# Mutating a minibinder against a YpoC-like protein

The target is a YpoC-like domain-containing protein from Jeotgalibacillus, and the starting design is a 73-residue minibinder.

Target sequence: MSSHKITLTDRYRHPLFFKETALELPVNSSSEYNLFQPLFNPDLQASYLSEEKPWEDIKKWVPILVEEWKVIEKSLASLYQSRSLEARPLMIEGISIFYMMLYWGNGRPVDLSGWEESVNDLLITCVNVHERLSFVMTRPDSYFAFIQLREMIGELHKLISKHLIMANKKTPG

Starting binder: RRKPPFTREEQERREYYIRLARPLLRAIRRHGLEDDQGVKSFNDDSYPYMDADELRDAYEFLRGLFRGYLRSQ

Backbone model:
Amino acid sequence: MSSHKITLTDRYRHPLFFKETALELPVNSSSEYNLFQPLFNPDLQASYLSEEKPWEDIKKWVPILVEEWKVIEKSLASLYQSRSLEARPLMIEGISIFYMMLYWGNGRPVDLSGWEESVNDLLITCVNVHERLSFVMTRPDSYFAFIQLREMIGELHKLISKHLIMANKKTPG
Amino acid sequence: RRKPPFTREEQERREYYIRLARPLLRAIRRHGLEDDQGVKSFNDDSYPYMDADELRDAYEFLRGLFRGYLRSQ
Repeated sequence: MSSHKITLTDRYRHPLFFKETALELPVNSSSEYNLFQPLFNPDLQASYLSEEKPWEDIKKWVPILVEEWKVIEKSLASLYQSRSLEARPLMIEGISIFYMMLYWGNGRPVDLSGWEESVNDLLITCVNVHERLSFVMTRPDSYFAFIQLREMIGELHKLISKHLIMANKKTPG
Repeated sequence: RRKPPFTREEQERREYYIRLARPLLRAIRRHGLEDDQGVKSFNDDSYPYMDADELRDAYEFLRGLFRGYLRSQ
């Protein structure tokens, strides 16, 4: 139950994810089991508490993100099929997973406020990532946004997995 | 809580955008862009979960992507 108060640096400052810049980070908790309280918790733990950097161990972290996405995706599908008004919080969690996969998969911490520019520096991206992520972040309540998010996560997962397989197959050199 | 059922007026607006999208979707498929433009996600299976504003926004998004592709050719 101990916590550490922080002030978010610029790269975390996006109103979709954080209404305020003052935040409390849990101390002595395993971030593998806490992705969303706060959102981006493992990234924040590395940045403010000198914990492990997830972007340096994506063989560990990508499966964690994918398994949590499977749970969220199933819940979202059910909520949208019943036309529930409660999808937005889960969509925000899903979008946070996409950010973590996108940036960590490229060996970098997340960039939420500057993503429109920094996404251009990433080697591993999905098709039309700029337009698709912009749509999803602008209309997170939309069923079409959920469909786009689901496809982007799936595409990104395949590309990251291919990258990891290729990195393990050393070429003569 | 749940969104209310579609009214008759809402259903007429929904049908307008579904019809408007058909030639766009055909053009996107003809250019081989179905996977690249999210066209497989915009179909009869997804329409029941979208109100008219959502259908309009999805249509405008796909149209914008396709027009951008055509300008880049």

The site is largely helical. Binder Phe42, Ala58, Phe61 and Leu62 gather around target Phe144, while binder Ser46, Tyr49 and Met50 meet target Tyr143. The binder's N-terminal loop makes backbone hydrogen bonds along a target loop, from Arg83 to Leu85. Every residue named here from position 80 upward belongs to the target, and the rest belong to the binder.

All structures and binding effects are computed predictions, not measurements. Each variant is built on the running best, initially the starting design, and compared with it.

## p.Glu54Lys + p.Leu65Phe

After p.Glu54Lys + p.Leu65Phe, the binder is predicted to bind far more loosely. Binder Glu54 originally rests against target Ser142 and hydrogen-bonds to the Tyr143 backbone, while Leu65 touches target Asn128 and Glu131. The variant cannot be placed reliably, so the charge reversal, the added bulk or both may be responsible.

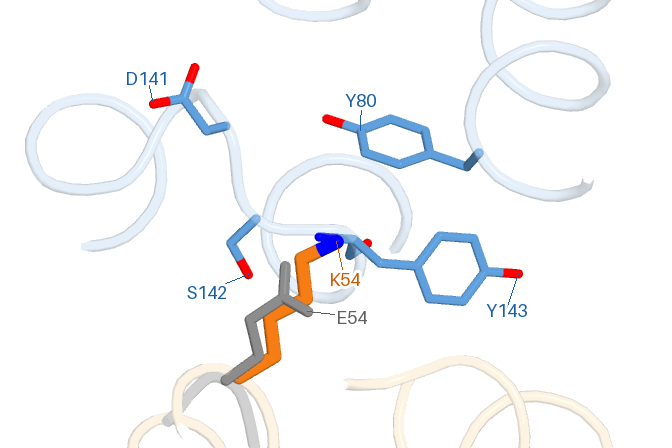
Binder p.Glu54Lys is overlaid on the earlier pose near target Ser142 and Tyr143, with the old side chain gray, the new one orange and target residues blue. These views use one predicted model apiece and draw its polar contacts as dashes; the text goes by what most predictions agree on, which may be fewer bonds.

## p.Pro4Leu + p.Phe61Leu

The binder with p.Pro4Leu + p.Phe61Leu is a weaker predicted hit than the running best. Leu4 preserves the backbone hydrogen bond to target Arg83. Leu61 still meets target Phe135, Phe144 and Gln148 but loses the ring's contacts with Glu131 and Arg132, and binder Glu54 loses its hydrogen bond. Reduced coverage at position 61 is a plausible cause, though removing proline may also loosen the loop.

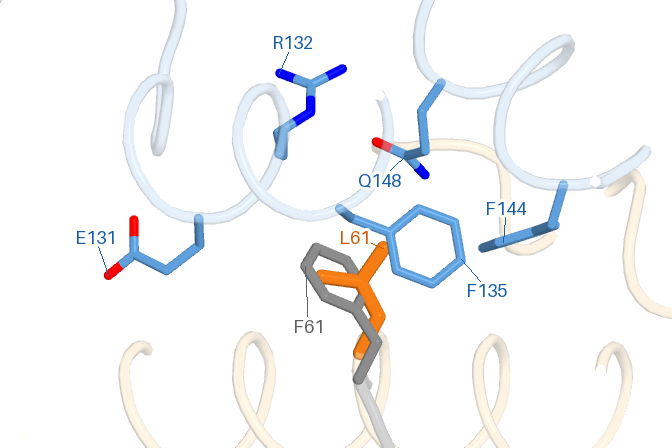
Binder p.Phe61Leu is shown among target Glu131, Arg132, Phe135 and Phe144.

## p.Phe6Ile + p.Tyr49Asp

Set against the running best, p.Phe6Ile + p.Tyr49Asp has far inferior computed binding. Two rings disappear together: Phe6, which lies against target Arg83, and Tyr49, which meets target Gln81 and Tyr143. No dependable complex emerges to show what the replacements do.

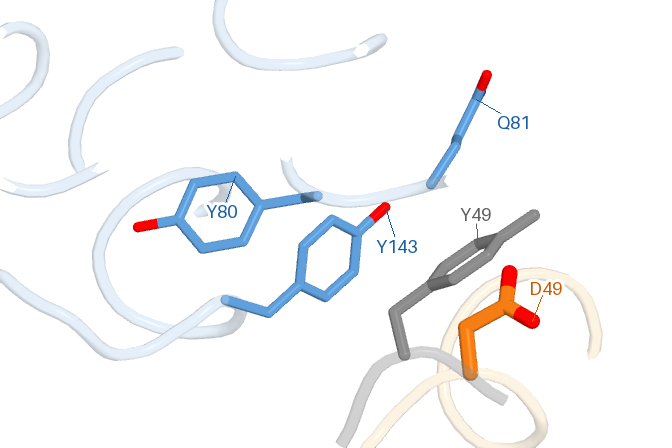
Binder p.Tyr49Asp is overlaid on the earlier pose beside target Gln81 and Tyr143.

## p.Glu54Thr

In the modelled complex, p.Glu54Thr is a strongly affinity-reducing change. The binder's placement becomes uncertain. Threonine is short and branched near the backbone, so it may fail to reach target Ser142 and Tyr143 as glutamate does, and it generally suits helices less well.

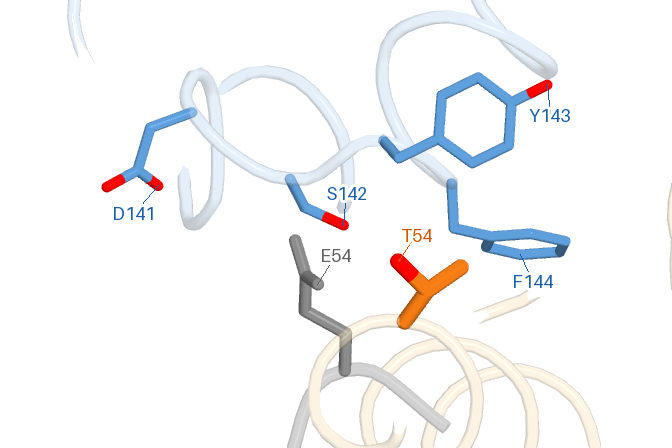
Binder p.Glu54Thr appears with target Ser142 and Tyr143.

## p.Tyr49Phe + p.Phe61His

Compared with the running best, the binder carrying p.Tyr49Phe + p.Phe61His shows a large predicted loss of affinity. Position 49 loses its hydroxyl near target Gln81, and position 61 turns polar where it used to meet target Phe135 and Phe144. Either could matter, and the new contacts are too uncertain to interpret.

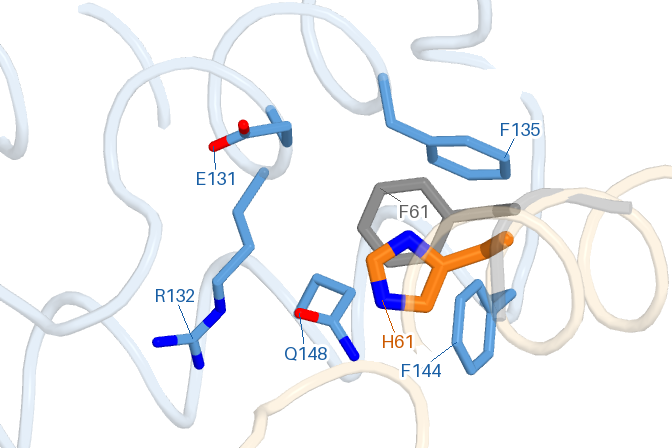
Binder p.Phe61His is overlaid on the earlier pose near target Phe135 and Phe144.

## p.Asp57Ser

After p.Asp57Ser, the binder is expected to bind more loosely. Serine keeps aspartate's contacts with target Phe135 and Arg139 but cannot form its salt bridge to Arg139. A new contact between binder Gln37 and target Asn128 apparently fails to make up for the missing charge.

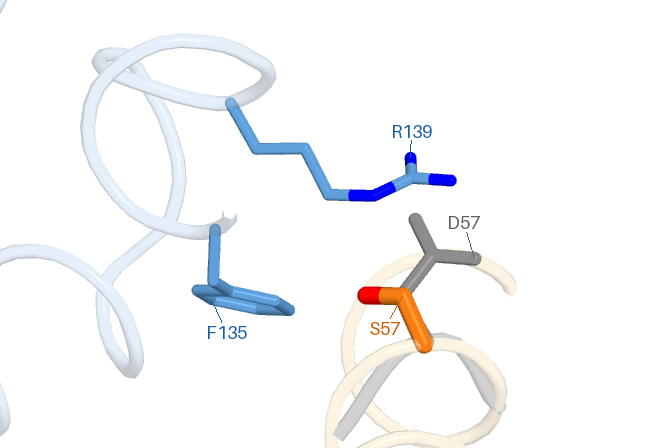
Binder p.Asp57Ser is shown beside target Phe135 and Arg139.

## p.Asp57Glu

The binder with p.Asp57Glu is predicted to be a comparable hit to the running best. Glutamate retains the salt bridge to target Arg139 but leaves Phe135, while binder Tyr49 gains contact with target Tyr80. Together with the serine result, this suggests that charge matters more than exact length here. The mutation is not carried forward.

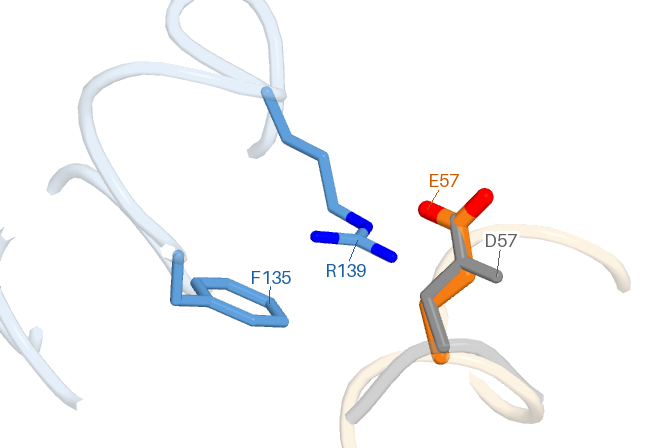
Binder p.Asp57Glu is shown beside target Phe135 and Arg139.

## p.Phe6Leu

Set against the running best, p.Phe6Leu has inferior predicted binding. Phenylalanine lies against target Arg83, whereas leucine only grazes it, and binder Leu65 also parts from target Asn128. Flat aromatic rings pair well with arginine, which may explain why hydrophobicity alone falls short.

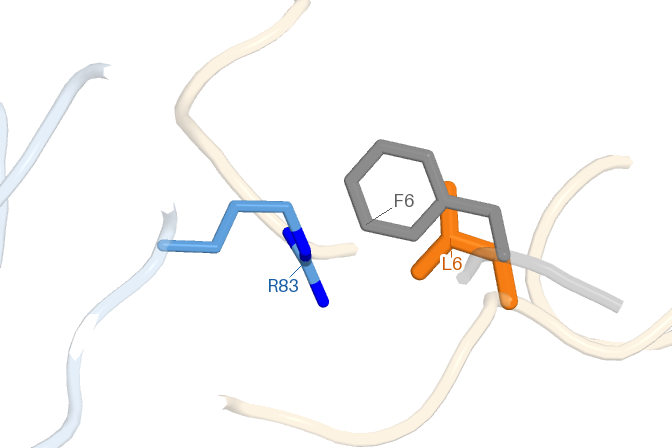
Binder p.Phe6Leu appears next to target Arg83.

## p.Leu65Arg

For the modelled complex, p.Leu65Arg is a strongly affinity-reducing change. Leucine's packing against target Asn128 and Glu131 dwindles to a glancing contact with Asn128, and binder Glu54 loses its hydrogen bond. No salt bridge forms with Glu131: a nearby opposite charge does not guarantee a pairing.

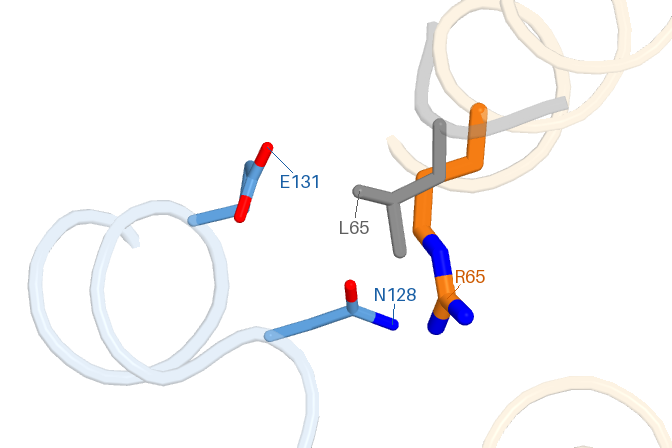
Binder p.Leu65Arg is shown near target Asn128 and Glu131.

## p.Arg2Gln + p.Glu54Gln

Compared with the running best, the binder carrying p.Arg2Gln + p.Glu54Gln shows a predicted gain in affinity. Position 2 only brushes the target loop from Ser82 to Leu85, before and after. Gln54 stays against target Ser142, though this model lacks its hydrogen bond to Tyr143 and the contact between Asp57 and target Phe135.

A close approach of like charges, binder Lys3 and target Arg83, disappears, but that also happens in weaker variants. Glutamine may help by keeping glutamate's length without its charge near target Asp141, although neither mutation is tested alone. Both are carried forward in the new running best.

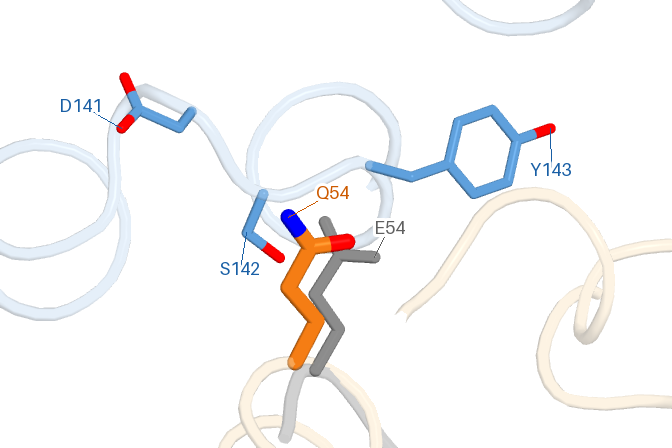
Binder p.Glu54Gln appears with target Asp141, Ser142 and Tyr143.

## p.Tyr17Phe + p.Ser41Thr

After p.Tyr17Phe + p.Ser41Thr, the binder is predicted to bind more loosely. Position 17 has no consistent contact with the target in either form, and Thr41 touches target Ile147 just as serine does. The contacts do not explain the loss.

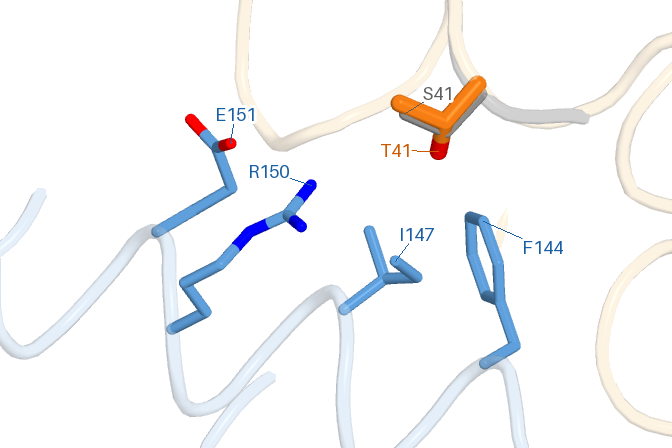
Binder p.Ser41Thr is shown near target Phe144, Ile147 and Arg150.

## p.Gln37Pro + p.Tyr49Lys

The binder with p.Gln37Pro + p.Tyr49Lys is a far weaker predicted hit. In the running best, Gln37 hydrogen-bonds to target Asn128, leans on Arg132 and makes backbone hydrogen bonds to Gln148 and Glu151. Proline could disrupt this network, while lysine removes the ring beside target Tyr143. The variant has no reliable bound arrangement.

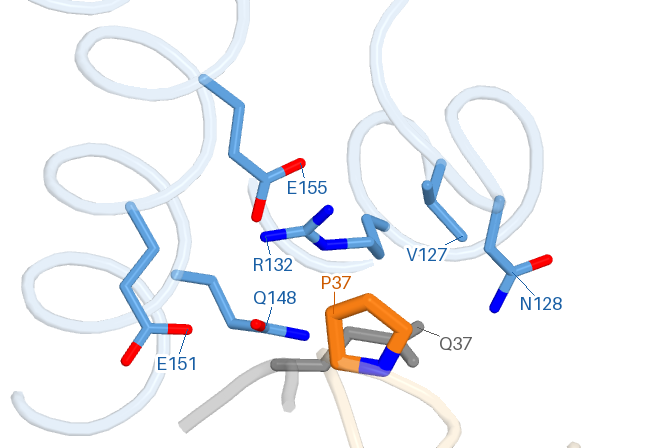
Binder p.Gln37Pro appears among target Asn128, Arg132, Gln148 and Glu151.

## p.Ser46Tyr

Set against the running best, p.Ser46Tyr has far inferior computed binding. Position 46 still touches target Tyr143, and binder Met50, Gln54 and Asp57 even gain contacts. However, Gln37 loses its interactions with target Arg132 and Gln148, and Phe61 also leaves Gln148. The large ring may shift the binder, favoring one part of the interface at another's expense.

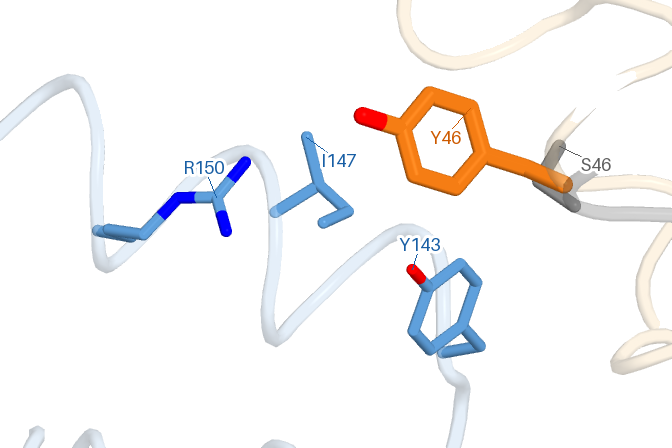
Binder p.Ser46Tyr is shown with target Tyr143, Ile147 and Arg150.

## p.Gln37Pro

On its own, p.Gln37Pro is predicted to be a strongly affinity-reducing change. Again no trustworthy complex forms, even with Tyr49 intact. Proline lacks a backbone amide hydrogen and restricts helix geometry, so it probably disturbs the backbone bonding to target Gln148 and Glu151.

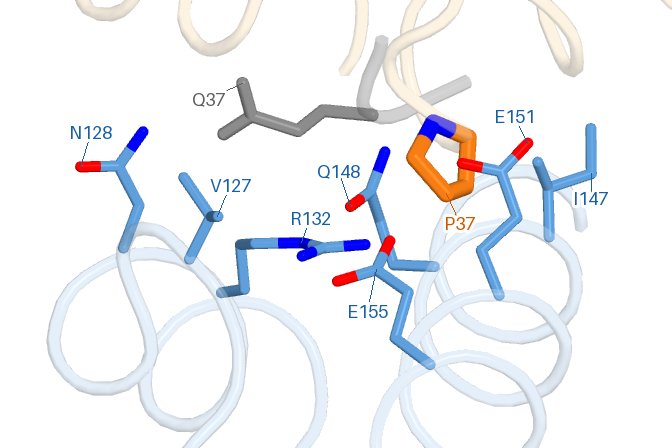
Binder p.Gln37Pro is overlaid on the earlier pose near target Asn128, Gln148 and Glu151.

## p.Ser41Thr

Compared with the running best, the binder carrying only p.Ser41Thr shows a large predicted loss of affinity. Contact with target Ile147 persists, leaving the cause unclear, though the added methyl might strain the binder's loop. This mutation could therefore account for the earlier, milder loss alongside p.Tyr17Phe.

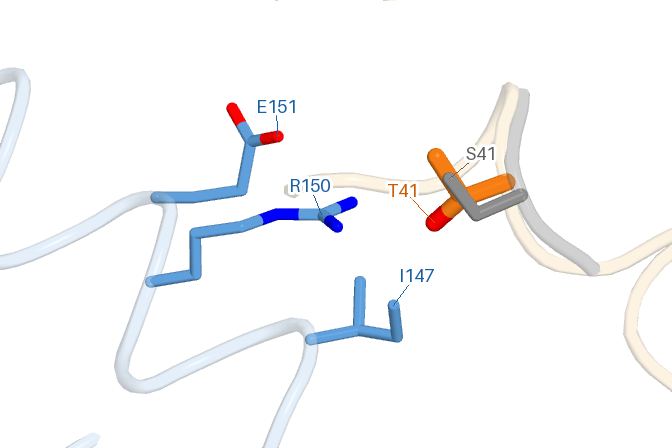
Binder p.Ser41Thr appears beside target Ile147, Arg150 and Glu151.

## p.Phe6Gln

After p.Phe6Gln, the binder is expected to bind far more loosely. The ring against target Arg83 gives way to a flexible polar chain, and the binder finds no convincing placement. As with leucine, the result suggests that this arginine favors an aromatic partner.

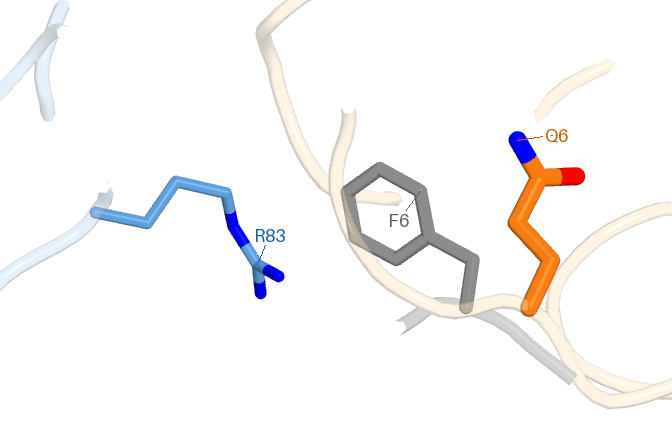
Binder p.Phe6Gln is overlaid on the earlier pose next to target Arg83.

## p.Gln37Phe

The binder with p.Gln37Phe is a far stronger predicted hit than the running best. Of glutamine's interactions, Phe37 keeps only the backbone hydrogen bond to target Gln148. Its neighbors do more: binder Asp36 now rests against target Val127 and makes a backbone hydrogen bond to Asn128, while Gly38 adds one to Gln148.

Binder Ser41, Phe61 and Leu65 lose contact with target Ile147, Gln148 and Asn128, respectively. The benefit may come from better seating of the local backbone, since the ring shows no packing against the target. This variant becomes the running best.

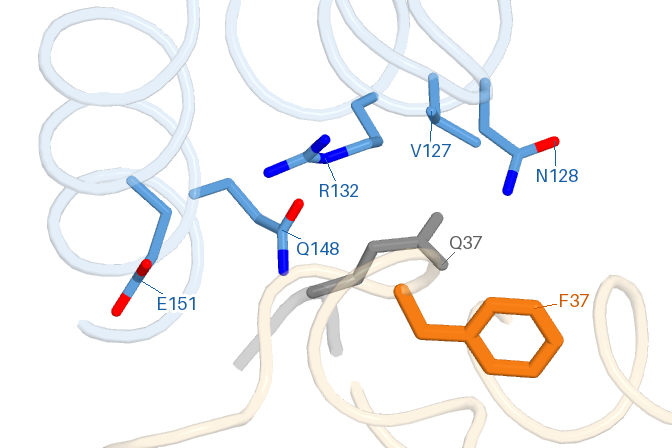
Binder p.Gln37Phe is shown among target Val127, Asn128 and Gln148.

## p.Asp36His + p.Phe61Ile

Set against the running best, p.Asp36His + p.Phe61Ile has far inferior predicted binding. His36 loses aspartate's hold on target Val127 and Asn128, and Ile61 no longer reaches target Arg132. Binder Gly38, Val39 and Phe42 also lose contacts, while Arg1, Ser41 and Leu65 regain some. Either mutation could be unseating this region, and neither is kept.

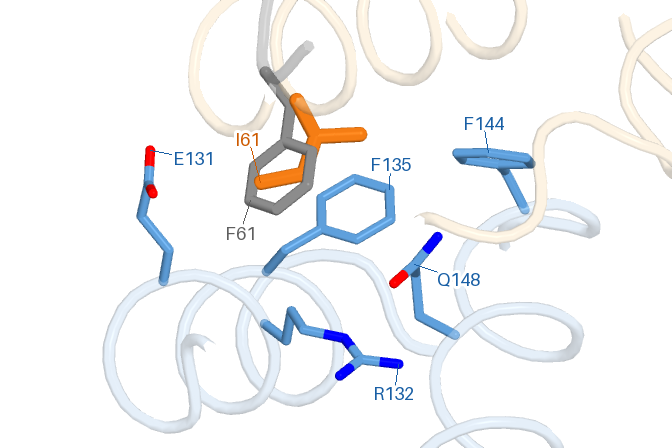
Binder p.Phe61Ile appears with target Glu131, Arg132, Phe135 and Phe144.

## The final design and what the target wants

The overall best carries p.Arg2Gln + p.Gln37Phe + p.Glu54Gln and is predicted to bind far better than the starting design.

Final binder: RQKPPFTREEQERREYYIRLARPLLRAIRRHGLEDDFGVKSFNDDSYPYMDADQLRDAYEFLRGLFRGYLRSQ

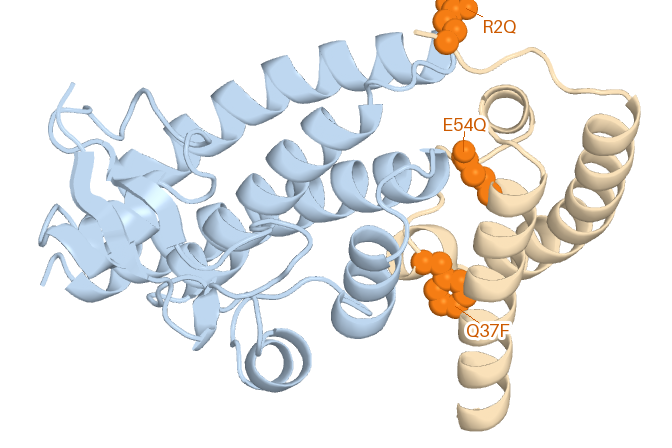
The final complex shows the target in pale blue and the binder in pale orange, with mutated side chains as orange spheres.

The predictions favor a binder that surrounds target Tyr143 and Phe144 with largely hydrophobic groups. Phe61 spans target Phe135, Phe144 and Arg132, and Tyr49 meets target Tyr143. Both rings seem worth keeping, although they are only changed in paired mutations. Single mutations give firmer support for an aromatic ring at binder position 6, against target Arg83, and for an acidic residue at 57, opposite target Arg139.

The models also favor phenylalanine at binder position 37, with the backbone of residues 36 to 38 bonded to target Asn128 and Gln148. Position 54 appears to suit a polar side chain of glutamine's length, which in the final model again hydrogen-bonds to the target Tyr143 backbone. Serine is favored at 46 and at 41, where it now hydrogen-bonds to target Arg150.

The predictions argue against proline at binder position 37, extra bulk at 41 or 46, threonine at 54, arginine at 65, and removing the ring at 6 or the charge at 57.